Student: What surface does this minibinder cover on its target, a prevent-host-death protein from Bacteroidota?

The target sequence is MNILEVTSREFRENQKAYFEIVDQGDRVIIKRGKKHSYLLMPIEPKEYKISEGMELKINDAIKEAAEGKTINVKTKERLDELLKSL

The 92-residue starting binder is RRILVDFDETVSIPPDDVTADDVLARFATLLDRLGIDPAAQRLRREIRDGDTRTFVFELPAADDVPRYLIATINEDGDRATVDLHLLIDSNR

The predicted pose of the binder on its target:
């Protein structure tokens, strides 16, 4: 694994090349002045977003919370019992 | 089947500084008492709908049952009120 340090200007002018470098497993560090450094890395959508199906379930849950359709749990023991009952 | 768990705790935060980390810090004692480690969340996301903000934290599954912490932020003037729920998504 190689680590390349580049300026923000170099990155902007050669974006495709640096994206290809990180896609191949090398690291690119983008420096902006002396104070800021950023690591460019590929990530899969599952690492940073919730599926559309789960988004719908979460939106429904928010509505159910507003309607008071919840189970109140105050202790770890009760929460563990609830989880095991599933 | 979905189960939405309420913990009967609400916190108040200044509205112009509410971050996901602030929310987790304010609920740290509750989460510790319930055996939920917020540092183990796998993903966090913010949903905005008008003046309502929602943070979603994906937790490691419990016995293959997905779990999510849902923090709903309601901003009203000079305060934000945050409610926390646990969503348990069972396929049964």
């Amino acid at each position: 694994m190689n680590i390349l340090e580049v300026t923000s200007r170099e990155f902007r002018e050669n974006q495709k090349a640096y994206f290809e470098i990180v896609d191949q497993g090398d690291r690119v560090i983008i420096k902006r002045g002396k104070k800021h450094s950023y690591l460019l890395m590929p990530i899969e959508p599952k690492e940073y977003k919730i599926s559309e199906g789960m988004e719908l379930k979460i939106n429904d849950a928010i509505k159910e919370a507003a309607e008071g359709k919840t189970i109140n749990v105050k202790t770890k023991e009760r929460l563990d019992e609830l989880l095991k009952s599933l | 089947r979905r189960i939405l768990v309420d913990f009967d705790e609400t916190v108040s935060i200044p509205p112009d500084d509410v971050t996901a980390d602030d929310v987790l810090a304010r609920f740290a004692t509750l989460l510790d008492r319930l055996g939920i480690d917020p540092a183990a969340q796998r993903l966090r996301r913010e949903i905005r709908d008008g003046d309502t903000r929602t943070f979603v934290f994906e937790l490691p599954a419990a016995d293959d049952v997905p779990r999510y912490l849902i923090a709903t932020i309601n901003e009203d003037g000079d305060r934000a009120t945050v409610d926390l729920h646990l969503l348990i998504d069972s396929n049964r």

Tutor: It covers hydrophobic helical faces bordered by charges, plus an extended loop that pairs with the binder's first strand. Every structure and binding effect here is computed rather than measured. Each trial edits the best binder so far, called the reference.

Student: Binder Leu4 rests against target Ala61, Glu64, Ala65 and Thr70. What does Leu4Asn do?

Tutor: Predicted binding hardly changes. Asn4 keeps the backbone pairing with target Ile71 and hydrogen-bonds to Ala61's backbone, perhaps offsetting lost packing.

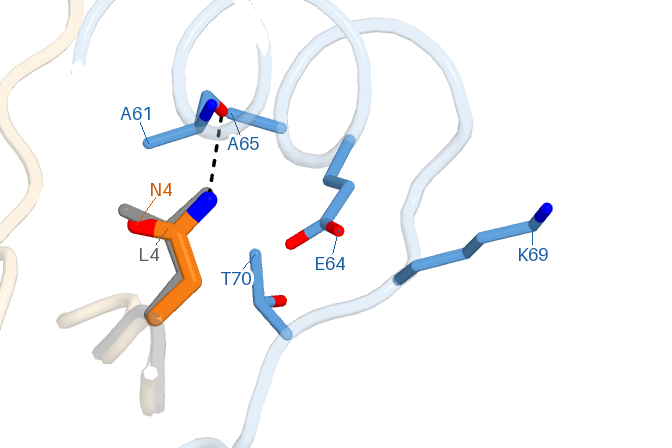
Leu4Asn near target Ala61, Glu64 and Thr70, with the old side chain gray, the new orange and target residues blue. In every panel, a dashed line is a polar contact in that particular model; the description keeps to bonds found in a majority of the models.

Student: What about Leu34His + Asp64Gly + His85Tyr? Leu34 meets target Thr75, His85 meets target Ala65, and Asp64 has no steady partner.

Tutor: The set is expected to be neutral. His34 adds target Val73 and Lys74, and Tyr85 adds Thr70, but binder Asp6 loses its hydrogen bonds to target Asn72. Gains and losses may cancel.

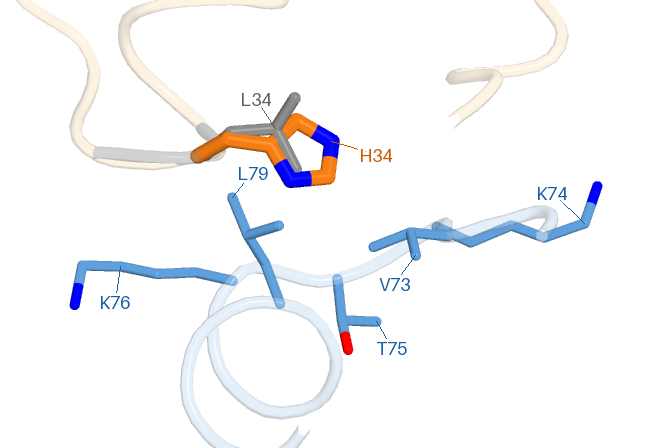
Leu34His with target Val73, Lys74 and Thr75.

Student: Binder Arg92 touches target Leu86 and hydrogen-bonds to its backbone. How does Arg92Lys fare?

Tutor: No real change is predicted. Lysine only grazes that leucine, suggesting the bond is dispensable.

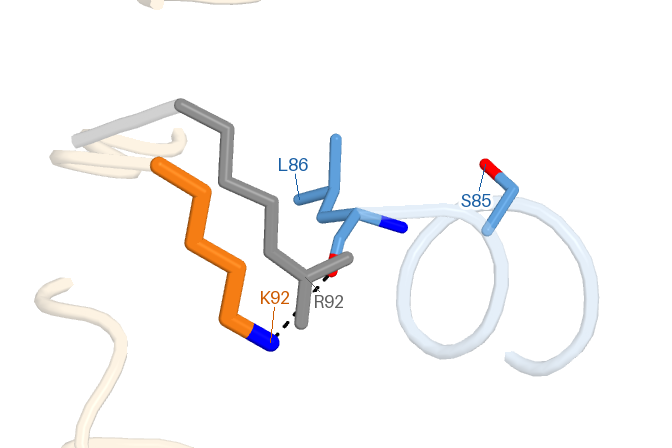
Arg92Lys beside target Ser85 and Leu86.

Student: And Ile3Leu + Arg92Lys? Ile3, in the first strand, lies against target Ile71, Leu82 and Leu86.

Tutor: Binding is expected to stay level. Leucine reaches the same partners, so either hydrophobic shape seems to fit.

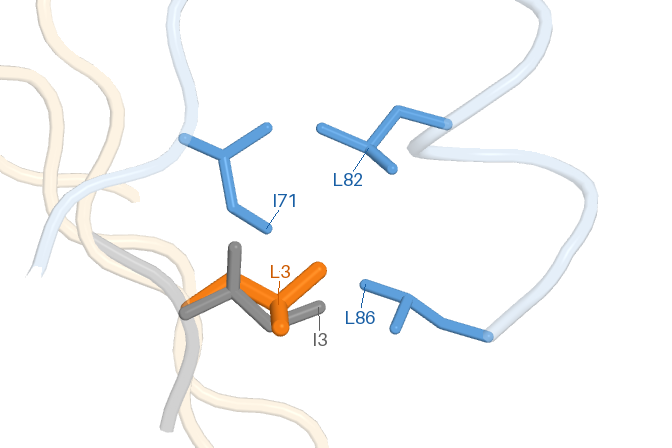
Ile3Leu among target Ile71, Leu82 and Leu86.

Student: Ile36Val shortens a loop residue that brushes target Leu79. Does it matter?

Tutor: The predictions show little difference. Valine has no steady contact, but there is probably little to lose.

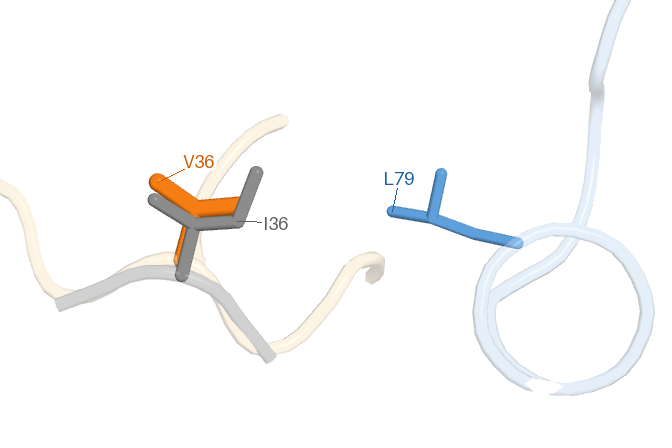
Ile36Val near target Leu79.

Student: What of Ile47Glu, in the third strand, where isoleucine just reaches target Ile58?

Tutor: It is predicted to strengthen binding and becomes the reference. Glu47 has no steady target contact, but binder Arg45, Tyr68 and Ile70 gain contacts with target Asn59, Ile50 and Ile62, respectively. Any benefit seems indirect.

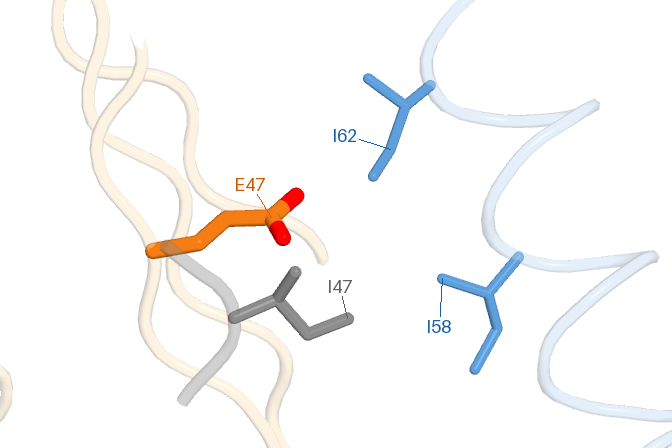
Ile47Glu with target Ile58 and Ile62.

Student: How about Asp6Ser + Arg45Tyr + Pro66Val? Asp6 lies along target Thr70 through Val73, Arg45 salt-bridges target Glu55 and hydrogen-bonds to Asn59, and Pro66 skims target Met54.

Tutor: Together they are expected to hurt. Ser6 preserves the backbone pairing, Val66 has no steady partner, and Tyr45 trades both polar links for target Ile50. Packing elsewhere also recedes. The lost salt bridge is a plausible cause, though not isolated.

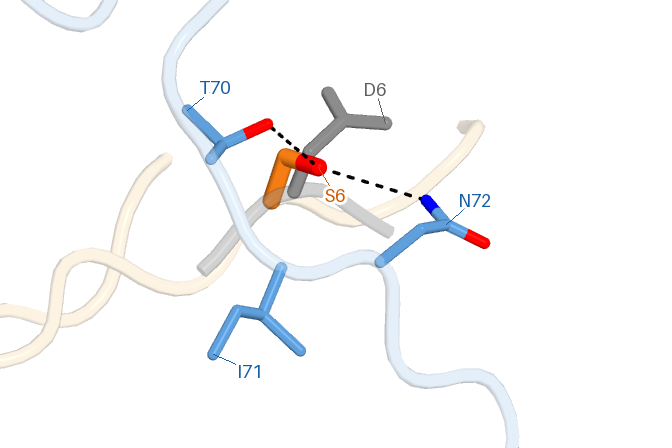
Asp6Ser alongside target Thr70, Ile71 and Asn72.

Student: Asp6Asn + Thr19Arg + Glu47Ile changes that same pairing residue and two without steady contacts. What follows?

Tutor: Predicted binding is about the same. Asn6 keeps the pairing and adds a hydrogen bond to target Thr70, Arg19 stays unengaged, and Ile47 brushes target Asn59 and Ile62. Glu47 thus seems unnecessary in this combination, though it stays in the reference.

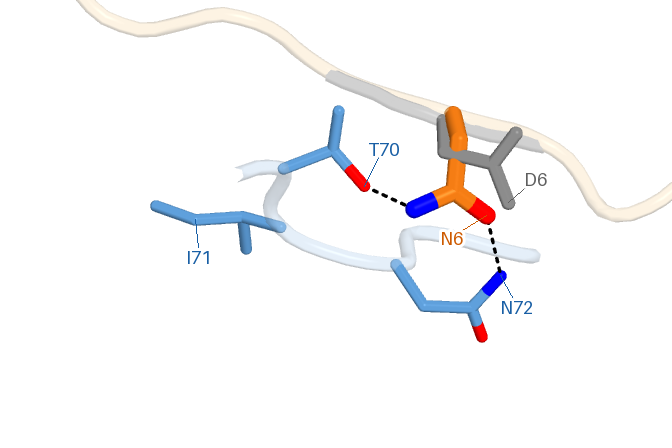
Asp6Asn alongside target Thr70, Ile71 and Asn72.

Student: In Glu58Gln + Thr72Arg, neither original residue steadily touches the target. What happens?

Tutor: The pair is expected to neither help nor hurt. Arg72 reaches target Ala65 and Ala66, while Gln58 skims target Glu47, Tyr48 and Ile50. Extra contact need not bring a benefit.

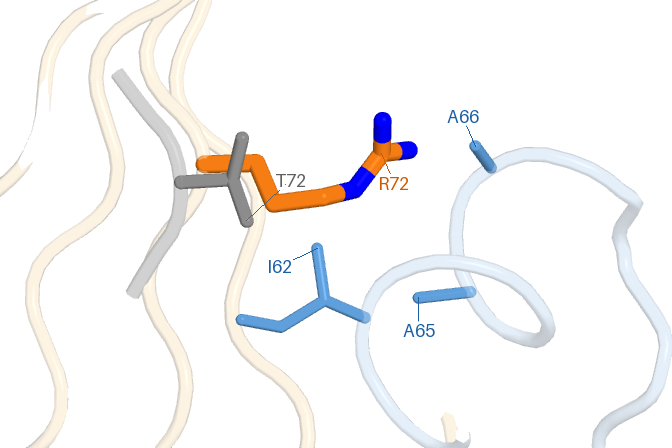
Thr72Arg near target Ile62, Ala65 and Ala66.

Student: And Tyr68Phe + Thr72Arg + Ile88Ala? In the sheet, Tyr68 covers target Ile50, Met54 and Ile58, while Ile88 meets target Leu83 and Leu86.

Tutor: This is expected to help, and all three edits enter the reference. Phe68 keeps its partners, Arg72 again reaches the two alanines, and Ala88 retains only faint contact, while binder Ile3 gains target Leu83. Dropping a hydroxyl may suit the oily patch around Phe68, but no edit earns individual credit.

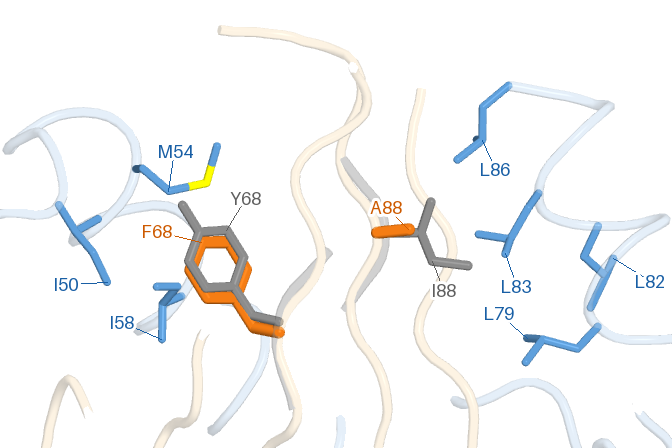
Tyr68Phe + Ile88Ala with target Ile50, Met54, Ile58, Leu83 and Leu86.

Student: What does Ser12Glu do, at a second-strand position with no steady target contact?

Tutor: It leaves predicted binding essentially unchanged, probably because glutamate also sits outside the interface.

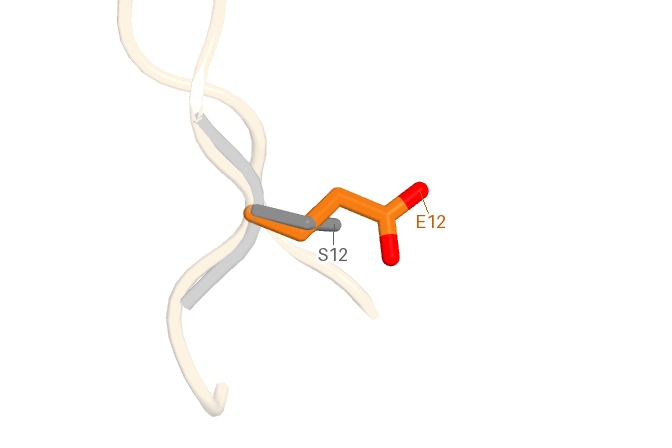
Ser12Glu, with no target residue near enough to draw.

Student: Binder Gly35, in a loop, grazes target Lys76. What about Gly35His?

Tutor: No appreciable effect is expected. His35 and binder Leu34 both settle against that lysine, while binder Asp6 loses a hydrogen bond to target Asn72, possibly an even trade.

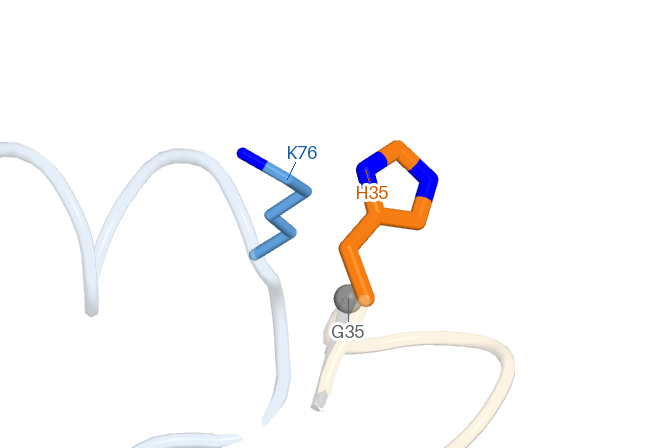
Gly35His beside target Lys76.

Student: How does Asp8Ala + Asn91His fare? Asp8 salt-bridges target Lys74, and Asn91 brushes target Met54 and Lys57.

Tutor: Predicted binding holds steady. Each new residue only skims its neighboring target lysine. This loop salt bridge seems to contribute little, perhaps because water competes for the charges.

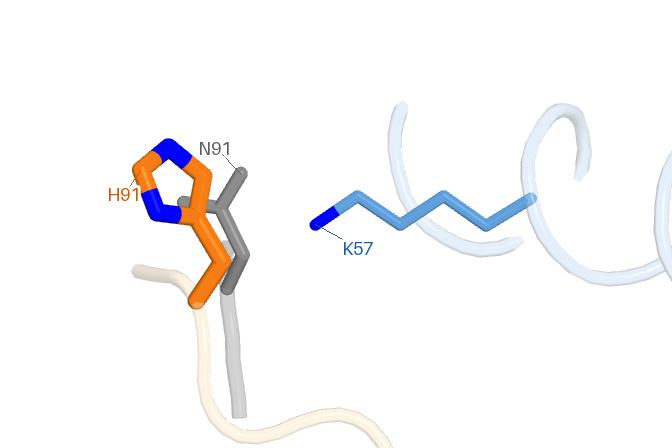
Asn91His near target Lys57.

Student: What about Leu4Glu + Arg45Tyr? Leu4 still covers target Ala61, Glu64, Ala65 and Thr70, and Arg45 engages target Glu55, Ile58 and Asn59.

Tutor: The pair is predicted to weaken binding greatly. Glu4 puts negative charge beside target Glu64, and Tyr45 touches target Glu55 without arginine's salt bridge or hydrogen bonds. Since neutral asparagine is tolerated at binder position 4, repulsion may be the trouble there, compounded by losing arginine.

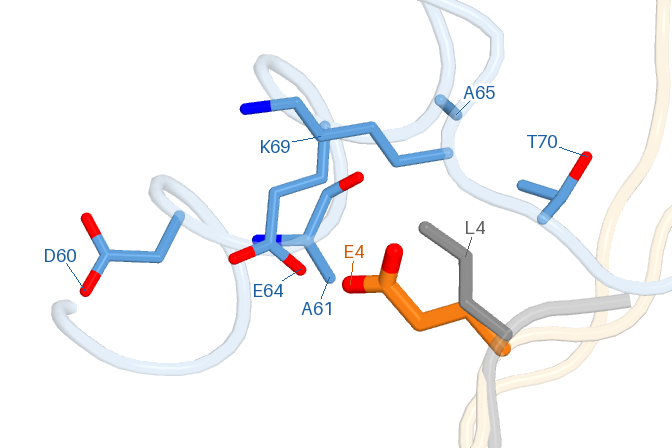
Leu4Glu with target Ala61, Glu64, Ala65 and Thr70.

Student: Binder Arg44, in the third strand, lies against target Tyr48 and Ile50 and hydrogen-bonds to Tyr48's backbone. What does Arg44Trp do?

Tutor: It is expected to hurt. Tryptophan contacts target Ile50, Glu55 and Ile58, but the backbone bond disappears, and binder Arg45 loses its hold on Glu55 and Ile58. The bulky ring may displace its neighbor.

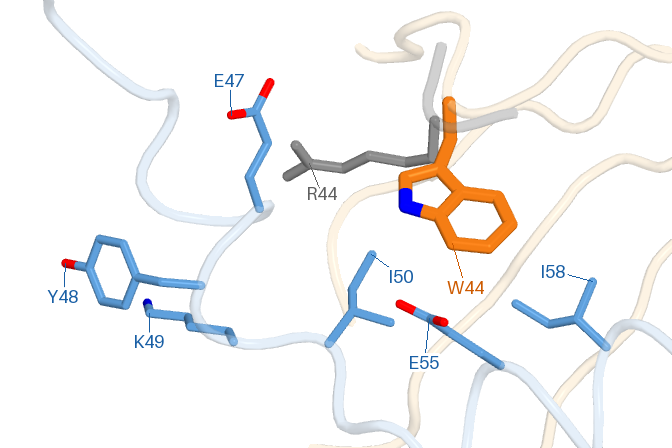
Arg44Trp among target Tyr48, Ile50, Glu55 and Ile58.

Student: And Arg44Glu + His85Arg, changing that arginine along with the histidine against target Ala65?

Tutor: Much weaker binding is predicted. Glu44 has no steady target contact, whereas Arg85 still meets the alanine. Both replacements at binder position 44 remove the bond to target Tyr48, suggesting arginine matters, although His85Arg could contribute here.

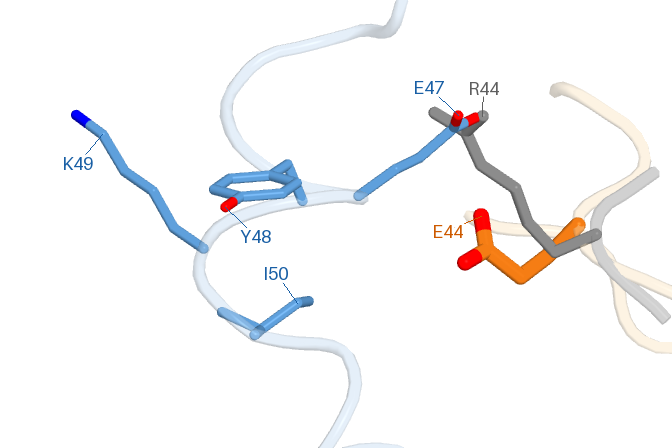
Arg44Glu near target Glu47, Tyr48 and Ile50.

Student: What comes of Phe7Ile + Ile70Arg + Asp89Glu? Phe7 brushes target Asn72 and Val73, Ile70 meets target Ile62, and Asp89 touches target Met54 and salt-bridges Lys57.

Tutor: These are expected to hurt badly. The binder cannot be placed reliably, so contacts cannot explain why. A charge facing hydrophobic Ile62 on the target is one possibility.

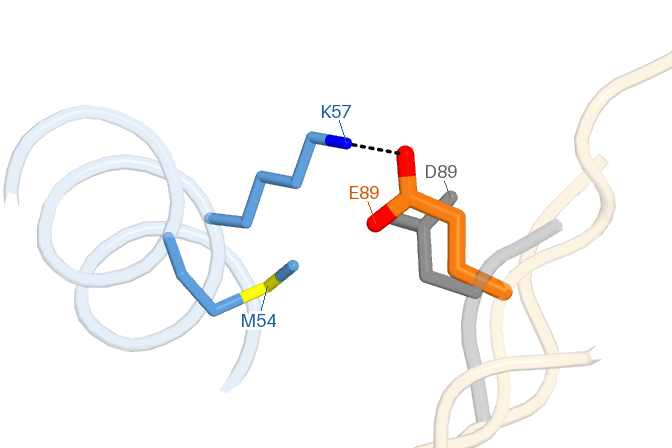
Asp89Glu with target Met54 and Lys57.

Student: How about Leu34His + Ser90Asn? Leu34, on the binder's helix, now meets target Thr75 and Leu79, while Ser90 grazes target Leu86.

Tutor: The pair is predicted to strengthen binding and joins the reference. His34 adds target Val73 and Lys74, Asn90 remains peripheral, and binder Leu86 regains target Leu79. Histidine's wider contact may contribute, but it also appears in an earlier neutral combination, so context or Asn90 may matter.

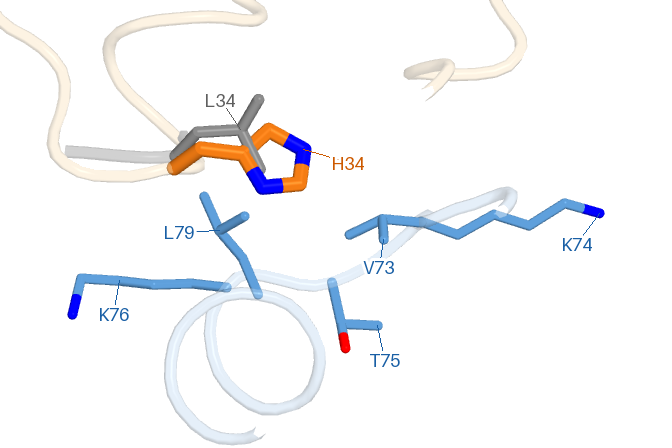
Leu34His among target Val73, Lys74, Thr75 and Leu79.

Student: What about Glu58Gln + His85Tyr + Arg92Asn? Glu58 skims target Ile50, His85 meets target Ala65, and Arg92 now brushes target Lys57.

Tutor: Binding is expected to remain similar, so the reference stands. Gln58 hydrogen-bonds to target Tyr48's backbone, Tyr85 adds target Thr70, and Asn92 disengages. Binder Arg44 and Phe68 lose some packing, perhaps cancelling the gains.

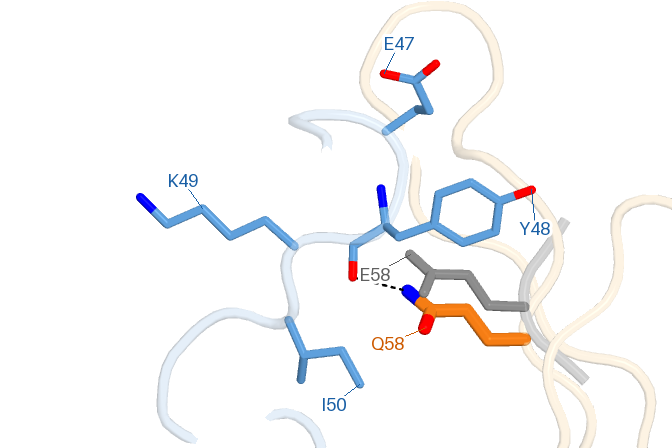
Glu58Gln beside target Glu47, Tyr48 and Ile50.

Student: Which design is best overall?

Tutor: The one carrying Leu34His + Ile47Glu + Tyr68Phe + Thr72Arg + Ile88Ala + Ser90Asn. It is predicted to bind far better than the start, with a confidently modelled interface.

Its sequence is RRILVDFDETVSIPPDDVTADDVLARFATLLDRHGIDPAAQRLRREERDGDTRTFVFELPAADDVPRFLIARINEDGDRATVDLHLLADNNR

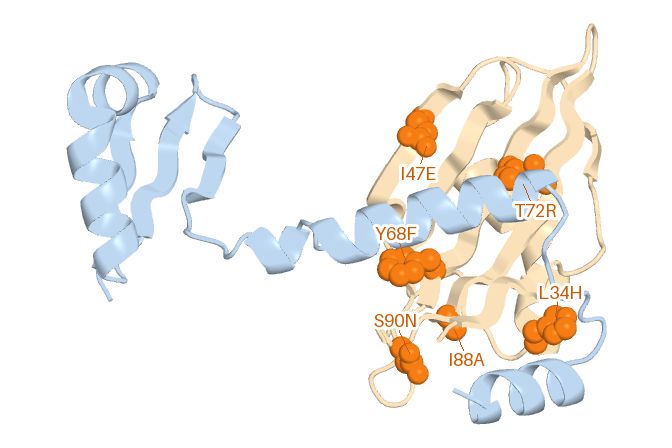
The final complex, with the target pale blue, the binder pale orange and side chains differing from the start as orange spheres.

Student: What does this target want from a binder?

Tutor: The predictions favor a sheet that lays hydrophobic side chains over the target's helices. Binder Val56, Phe68, Ile70 and Leu87 cover target Ile50, Met54, Ile58, Ala61 and Ile62, while isoleucine or leucine at binder position 3 meets target Leu82 and Leu86. Binder positions 4 and 6 pair through their backbones with the target loop and tolerate some side-chain variation, and binder His34 covers that loop's far end.

Around this core, the predictions favor long, positive hydrogen-bond donors: binder Arg44 for target Tyr48's backbone, and binder Arg45 for target Glu55 and Asn59. They argue against replacing those arginines, placing an acid at binder position 4 beside target Glu64, or combining Phe7Ile + Ile70Arg + Asp89Glu, though only the warning about Arg44 has support from an edit made alone.